User: What surface does this nanobody cover on methionyl-tRNA formyltransferase from Faecalibacterium sp. CAG:82-related_59_9?

Target, possibly a single domain: MLDKAMAEFKLSESAAHIHNWVRGMNPWPGAWFMTAGGKKIKVMECRVAPSHGEAPGTVLATKPLTVACGEGAVQLLHVVPEGKKPMDGTSFAAGLRLKTGDSL

Starting nanobody: QVQLQESGGGVVGPGGSLRLACAFSGRTISDYILAWFRQTPGEERDFVAAIIWSIGVSSYGDFVEGRFTITRDNAKNTVNLQMNFLKPEDTADYYCAAARKGSGPSGTFYWGQGTQVTVSS

Predicted starting complex, target first:
Amino acid sequence: MLDKAMAEFKLSESAAHIHNWVRGMNPWPGAWFMTAGGKKIKVMECRVAPSHGEAPGTVLATKPLTVACGEGAVQLLHVVPEGKKPMDGTSFAAGLRLKTGDSL
Amino acid sequence: QVQLQESGGGVVGPGGSLRLACAFSGRTISDYILAWFRQTPGEERDFVAAIIWSIGVSSYGDFVEGRFTITRDNAKNTVNLQMNFLKPEDTADYYCAAARKGSGPSGTFYWGQGTQVTVSS
Repeated sequence: MLDKAMAEFKLSESAAHIHNWVRGMNPWPGAWFMTAGGKKIKVMECRVAPSHGEAPGTVLATKPLTVACGEGAVQLLHVVPEGKKPMDGTSFAAGLRLKTGDSL
Repeated sequence: QVQLQESGGGVVGPGGSLRLACAFSGRTISDYILAWFRQTPGEERDFVAAIIWSIGVSSYGDFVEGRFTITRDNAKNTVNLQMNFLKPEDTADYYCAAARKGSGPSGTFYWGQGTQVTVSS
């Protein structure tokens, strides 16, 4: 049985680290993080983006969904929320009604 | 055909350090994710650390709290776990594990035989 903790990353890590982890862990075993609300989100594709020192998890934009990390930010381009089909990050953000400044 | 052999376990006082090593053979190591898990009797294995061999990116279990470091040695095909500031709670059998990237949910985790770490006063 694959230990799910091995695949987890934290938004408190740097965007560069997260980007490398996502690329290295896909397509299997995958890479995922837990939202503040306790939702498990697999990340299939992301891109590094700048930030201005916001707390990790802060939504910086929703089109594309852009989230602050410990250093920098990541654009979450393709995700698989637990129990759901793959979707782009913009659709994911819309489904959660996320706004700039929210905590993901 | 993957073979994993742990070494470096032992007995150490609280606050002490140990360095574990895991030798990988039998396949091309760059296709693998290498990891350390630990287990106490009667409990499930706990994730300690993992490294994606090909790119050197690593991750850690929450209980590690910055105390352990996983590294790779390309020349020796080994993965090391430097353990610092050891606590009695770190007492366990430590297992090296390997999983082939891209093998899917039915993929096999390969396990070493384990090496005992005992932290005692």

Advisor: It covers a largely hydrophobic patch: the target's helical Leu2, Ala5, Met6, Trp21, Gly24 and Met25, and Trp28 and Pro29 in a loop. Target Lys10 and His17 add polar contacts. Numbering is sequential along each chain, with no antibody scheme. All structures and binding effects here are computed, and would need experiments to confirm them.

User: Each round edits the nanobody's running best. What do p.Ile55Tyr and p.Pro105Thr do to the start?

Advisor: Ile55 in CDR2 grazes target Asn20 and Gly24, while Pro105 in CDR3 rests on target Trp28. The modelled interaction gets much stronger, and both edits are kept. Tyr55 lies against target Asn20, Arg23 and Gly24. Thr105 only brushes target Trp28, which loses its hydrogen bonds to the binder's Gly102 and Gly104 backbone. The broad tyrosine ring plausibly covers the helix better, though this round cannot separate the edits.

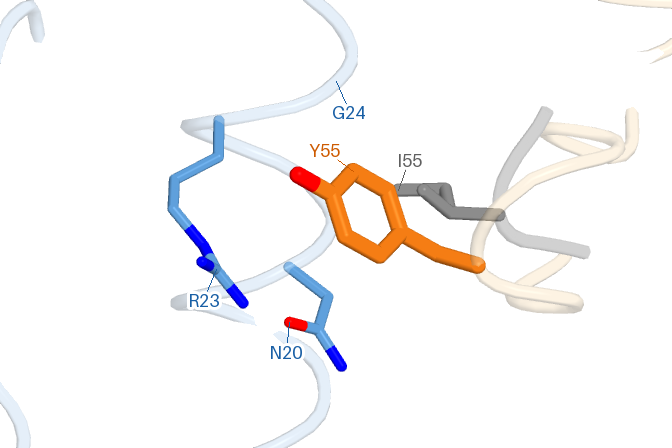
The p.Ile55Tyr edit is shown with the old side chain gray, the new one orange, and target Asn20, Arg23 and Gly24 blue. These views use one predicted model apiece and draw its polar contacts as dashes; the discussion ignores those that don't recur across predictions.

User: What about p.Ile52Thr?

Advisor: Ile52 in CDR2 sits against target Trp21, Gly24 and Met25. The edit is predicted to be very harmful and is dropped. Thr52 keeps the other contacts but loses target Met25, suggesting that this spot needs isoleucine's longer nonpolar reach.

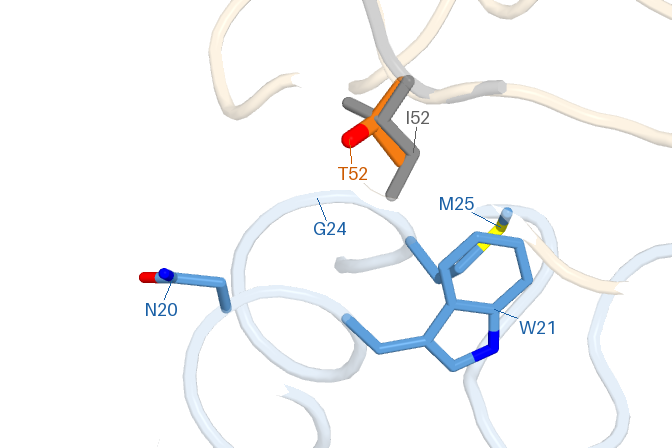
Here p.Ile52Thr appears beside target Asn20, Trp21, Gly24 and Met25.

User: And p.Ala50Pro with p.Gly107Leu?

Advisor: Ala50 in CDR2 contacts target Met6, and Gly107 in CDR3 skims target Trp28. This variant is far less likely to bind, by the model, so neither edit stays. It has no reliable placement on the target. Proline may distort the strand, or leucine may crowd the loop.

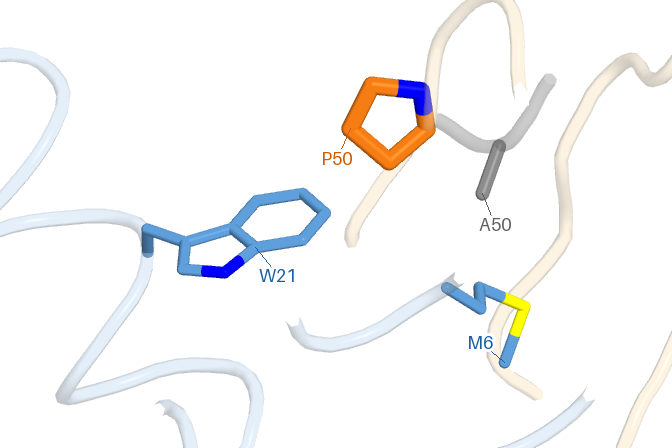
Target Met6 and Trp21 are drawn around p.Ala50Pro.

User: How do p.Tyr55Ser and p.Lys101His fare?

Advisor: Tyr55 covers target Asn20, Arg23 and Gly24, and Lys101 in CDR3 just reaches that glycine. The modelled interaction gets much weaker, leaving the running best unchanged. No dependable complex emerges. Losing the ring is a plausible cause, but histidine could contribute.

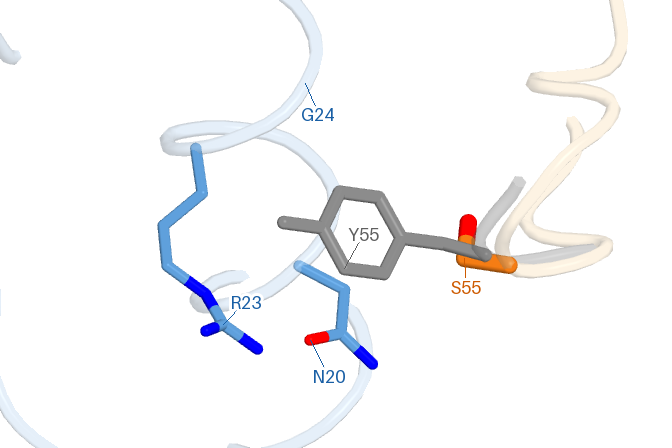
Laid onto the earlier pose, p.Tyr55Ser is shown with target Asn20, Arg23 and Gly24.

User: What happens with p.Tyr55Gly and p.Ser59Pro?

Advisor: Tyr55 lies along that same helix, and Ser59 in CDR2 meets target Trp21. The pair is predicted to be strongly harmful and is discarded. The binding geometry is uncertain. Glycine removes the ring and proline restricts the backbone, so either could unsettle CDR2.

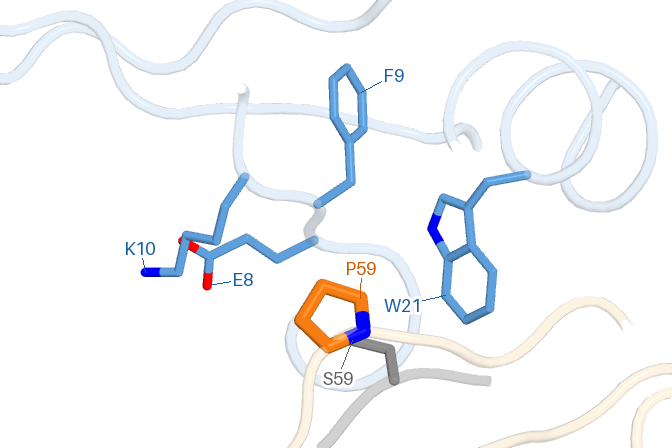
On the earlier pose, p.Ser59Pro appears with target Glu8, Phe9, Lys10 and Trp21.

User: What does p.Phe109Tyr do?

Advisor: Phe109 in CDR3 nestles among target Leu2, Asp3, Met6 and Trp28. By the model, the variant is much less likely to bind, so phenylalanine stays. No convincing arrangement is found. Tyrosine adds only a hydroxyl, which suggests that this mostly nonpolar site lacks the room or a hydrogen-bond partner for it.

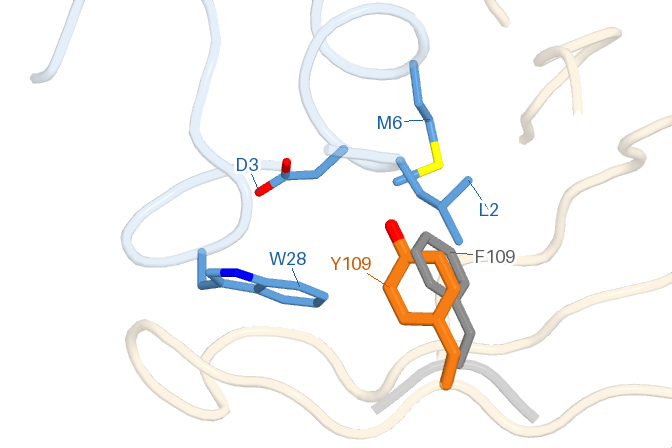
Target Leu2, Asp3, Met6 and Trp28 accompany p.Phe109Tyr.

User: How about p.Ile52Pro with p.Tyr55Lys?

Advisor: Both old residues contact target Gly24, with Ile52 also on target Trp21 and Met25, and Tyr55 on target Asn20 and Arg23. The modelled interaction weakens sharply, and the pair is set aside. The new contacts are unresolved. Proline may bend CDR2, while lysine could bring positive charge near target Arg23.

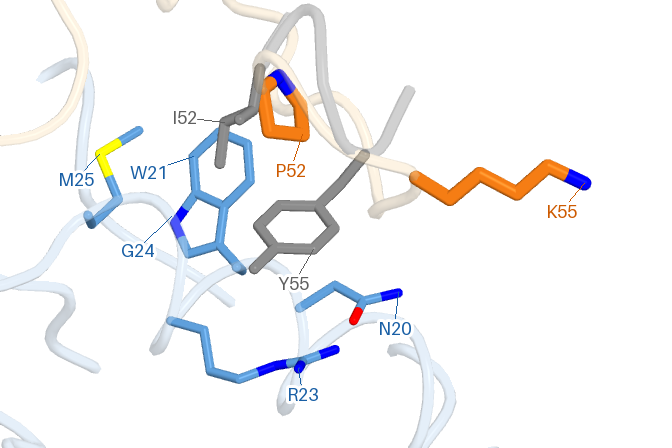
Overlaid on the earlier pose, p.Ile52Pro and p.Tyr55Lys appear with target Asn20, Trp21, Arg23, Gly24 and Met25.

User: And p.Gly104Asn?

Advisor: Gly104 in CDR3 lightly touches target Pro27. The edit is predicted to be helpful and joins the running best. Asn104 makes the same faint contact, so the contacts do not explain the gain. Replacing glycine might reduce the loop's flexibility.

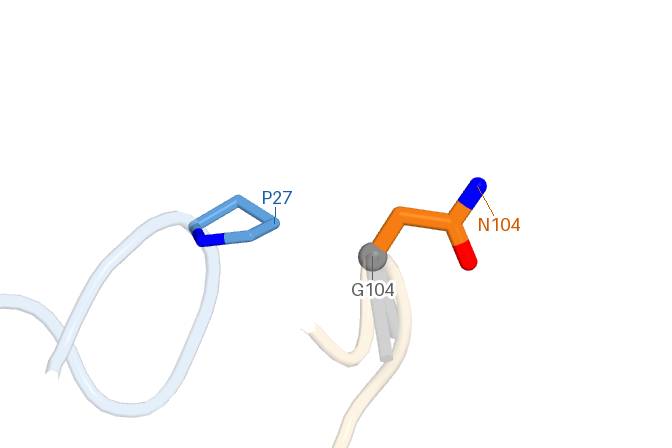
Here p.Gly104Asn is drawn with target Pro27.

User: What comes of p.Ser54Ala and p.Arg100Ser?

Advisor: Neither Ser54 in CDR2 nor Arg100 in CDR3 contacts the target consistently. The variant is more likely to bind, by the model, and both edits carry forward. Ala54 still has no regular partner, while Ser100 grazes target Trp28. Shedding a bulky charged side chain might help CDR3 settle, but neither edit can be credited alone.

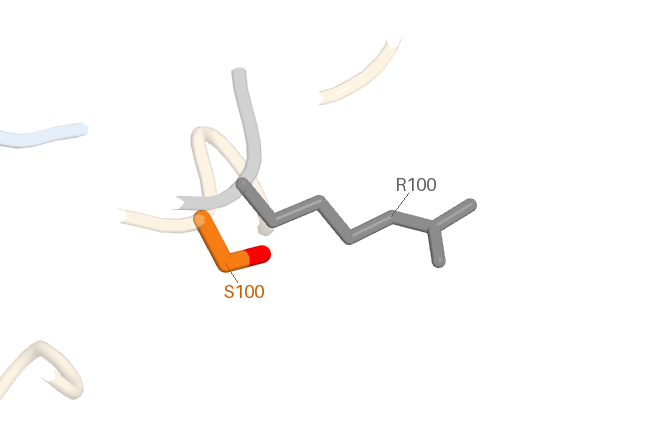
The p.Arg100Ser edit is shown with no target residue near enough to draw.

User: What about p.Ser59Asn and p.Thr105Trp?

Advisor: Ser59 rests against target Trp21, and Thr105 brushes target Trp28. The modelled interaction becomes far weaker, so both old residues remain. The nanobody cannot be placed reliably. Both replacements are larger, making crowding at either site a possibility.

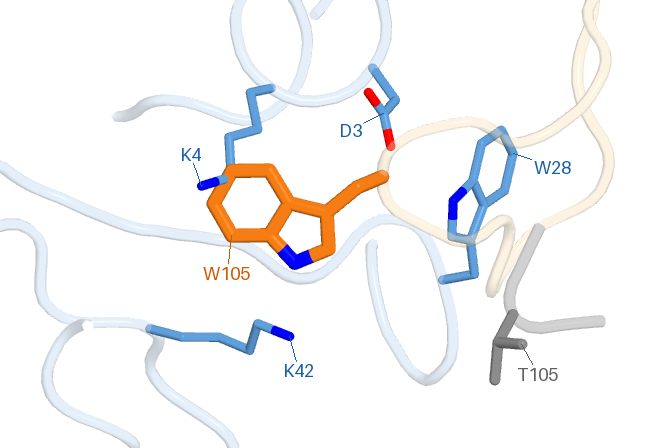
Set on the earlier pose, p.Thr105Trp appears with target Asp3, Lys4, Trp28 and Lys42.

User: How do p.Ile33Met and p.Ile52Leu compare?

Advisor: Ile33 in CDR1 contacts target Met6 and Met25, while Ile52 meets target Trp21, Gly24 and Met25. Together the edits are predicted to be very harmful, and neither is kept. No trustworthy complex results. Both replacements are hydrophobic, so shape probably matters at one or both positions.

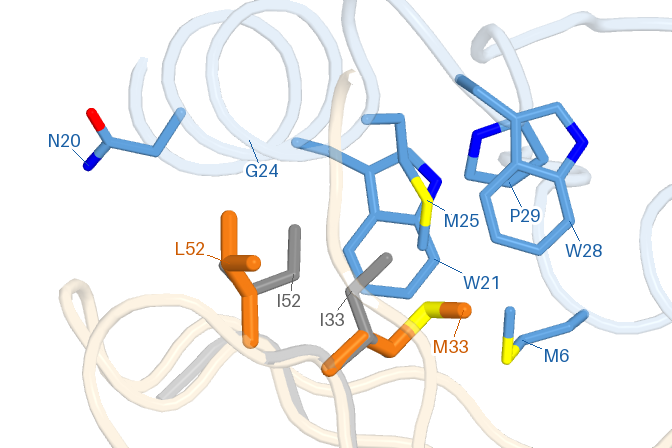
On the earlier pose, p.Ile33Met and p.Ile52Leu are shown with target Met6, Asn20, Trp21, Gly24, Met25, Trp28 and Pro29.

User: And p.Ile52Ala?

Advisor: Ile52 still spans target Trp21, Gly24 and Met25. Binding becomes far less likely, by the model, and isoleucine stays. Like threonine, alanine loses target Met25. Binder Ile33 gains contact with target Pro29, and binder Ser59 hydrogen-bonds to the backbone of target Glu8, but these apparently cannot replace the missing hydrophobic packing.

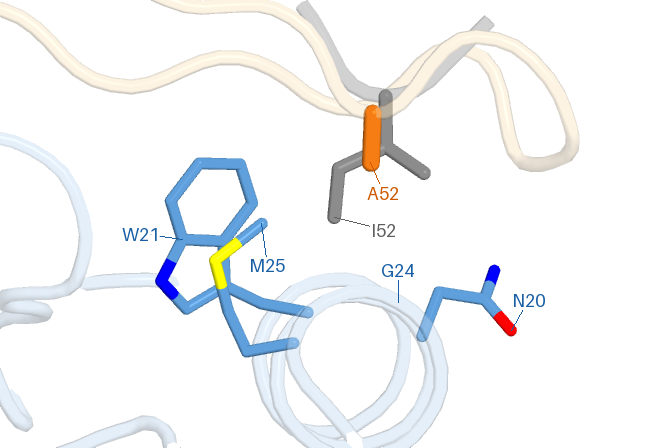
Target Asn20, Trp21, Gly24 and Met25 are drawn around p.Ile52Ala.

User: What do p.Lys101Asn and p.Phe109Lys do?

Advisor: In the running best, Lys101 now leans on target Gly24, and Phe109 contacts target Leu2, Asp3, Met6 and Trp28. The modelled interaction gets much weaker, and the pair is dropped. Its placement is uncertain. Burying lysine's charge in the phenylalanine site could be costly, though the asparagine's effect is not isolated.

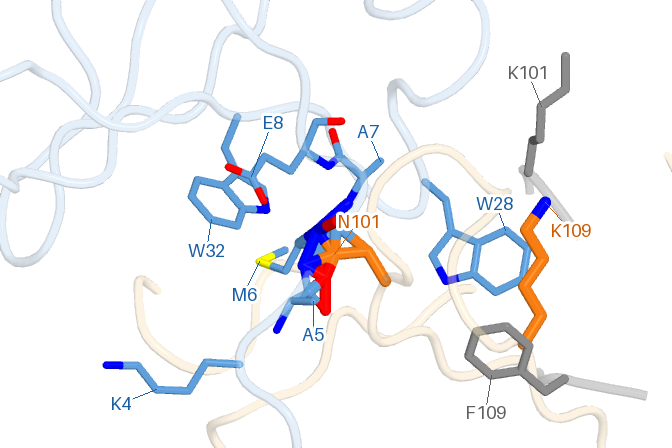
Here p.Phe109Lys and p.Lys101Asn appear with target Lys4, Ala5, Met6, Ala7, Glu8, Trp28 and Trp32.

User: What about p.Tyr55Ser alone?

Advisor: Tyr55 covers target Asn20, Arg23 and Gly24. This edit is predicted to be highly harmful, so tyrosine remains. No dependable binding mode survives. With no accompanying edit, the loss traces to position 55, probably because serine's hydroxyl cannot replace the ring's packing surface.

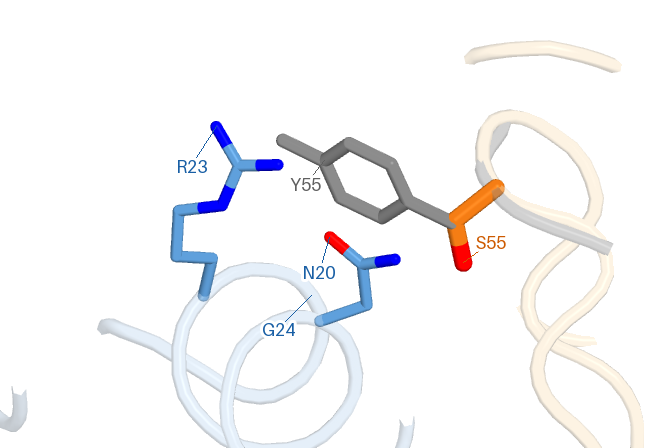
The earlier pose carries p.Tyr55Ser beside target Asn20, Arg23 and Gly24.

User: And p.Tyr55Ile with p.Lys101Ile?

Advisor: Both old residues meet target Gly24, and Tyr55 also reaches target Asn20 and Arg23. By the model, this variant is far less likely to bind, and the running best stands. Its contacts cannot be assigned with confidence. Restoring the starting isoleucine may surrender the ring's coverage, while a branched residue at 101 may fit poorly.

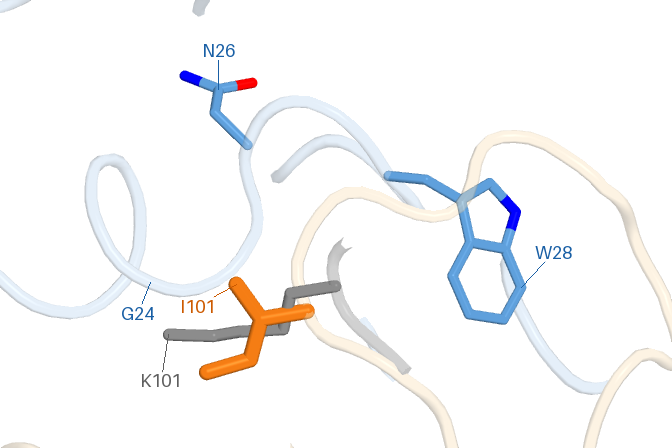
Laid onto the earlier pose, p.Lys101Ile appears with target Gly24, Asn26 and Trp28.

User: How do p.Tyr55Gln and p.Phe109Gln fare?

Advisor: Tyr55 lies on the helix around target Arg23, and Phe109 sits among target Leu2, Asp3, Met6 and Trp28. The modelled interaction weakens greatly, so neither edit is retained. No clear docking arrangement emerges. Flexible, polar glutamine probably substitutes poorly for a flat ring at one or both sites.

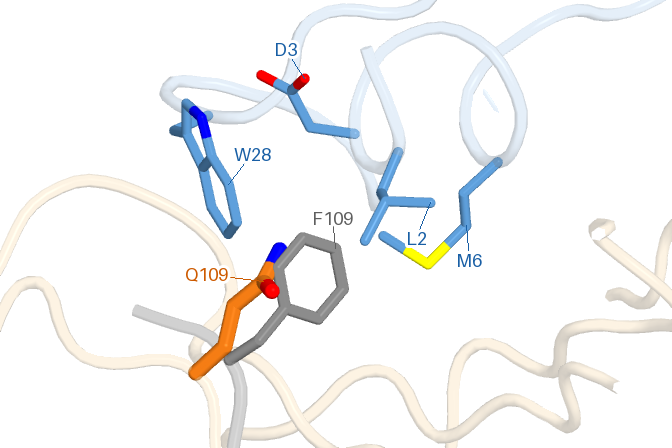
On the earlier pose, p.Phe109Gln is drawn with target Leu2, Asp3, Met6 and Trp28.

User: What happens with p.Ser59Ile and p.Gly107Ile?

Advisor: Ser59 contacts target Trp21, and Gly107 skims target Trp28. The pair is predicted to be severely harmful and is left out. The complex is again uncertain. Space may be tight beside these tryptophans, although neither binder position is tested alone.

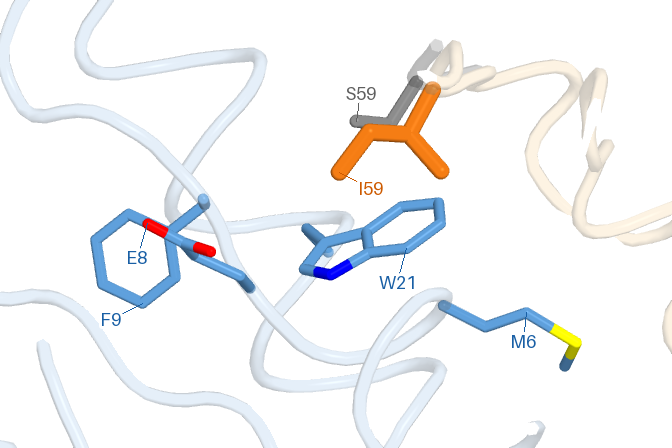
Target Met6, Glu8, Phe9 and Trp21 accompany p.Ser59Ile.

User: And p.Ser100Gly?

Advisor: Ser100 grazes target Trp28. The modelled interaction gets weaker, so serine stays. Gly100 keeps that light touch, and binder Tyr55 gains a hydrogen bond to target Arg23, so the contacts do not account for the decline. Glycine may loosen CDR3.

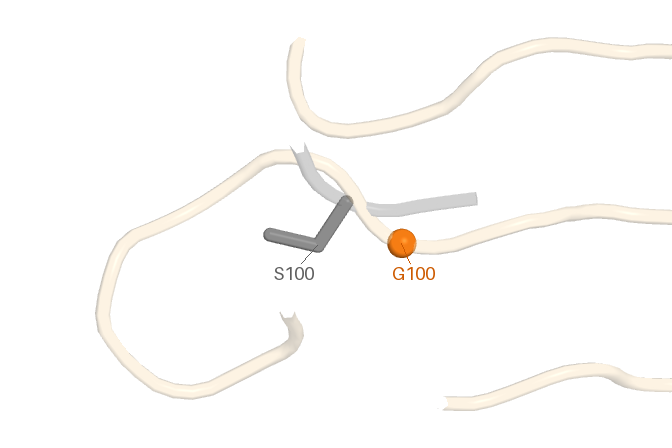
The p.Ser100Gly edit appears with no target residue close enough to include.

User: Which design is best overall?

Advisor: The best carries p.Ser54Ala, p.Ile55Tyr, p.Arg100Ser, p.Gly104Asn and p.Pro105Thr. By the model, it is far more likely to bind than the start, and its interface is predicted with confidence.

Its sequence: QVQLQESGGGVVGPGGSLRLACAFSGRTISDYILAWFRQTPGEERDFVAAIIWAYGVSSYGDFVEGRFTITRDNAKNTVNLQMNFLKPEDTADYYCAAASKGSNTSGTFYWGQGTQVTVSS

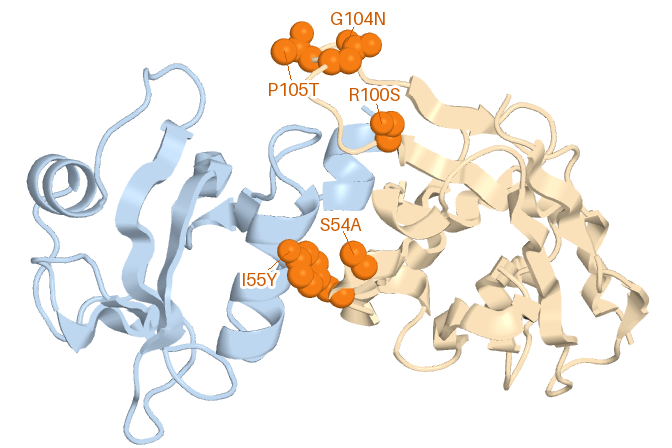
The whole final complex shows the target in pale blue, the binder in pale orange, and side chains that differ from the start as orange spheres.

User: What does this target want from a binder?

Advisor: The predictions favor closely fitted hydrophobic and aromatic packing. Single edits give the clearest evidence for binder Ile52 reaching target Met25, binder Tyr55 covering target Asn20, Arg23 and Gly24, and binder Phe109 sitting among target Leu2, Asp3, Met6 and Trp28.

Around these, binder Ile33, Phe47 and Ala50 meet target Met6, binder Val57 and Ser59 meet target Trp21, and binder Ala99 and Lys101 meet target Trp28 and Gly24 respectively. The nanobody's framework also sets Phe37 and Trp111 against target Leu2, and its Asp62 forms a salt bridge with target Lys10, though no edit tests these. In CDR3, the predictions favor Ser100 and Asn104 over glycine, despite their faint contacts.

They disfavor shortening Ile52, removing the ring at 55, or adding even a hydroxyl to Phe109. More tentatively, since the evidence comes from paired edits, they also disfavor prolines at 50, 52 and 59, and extra bulk at 59, 105 and 107.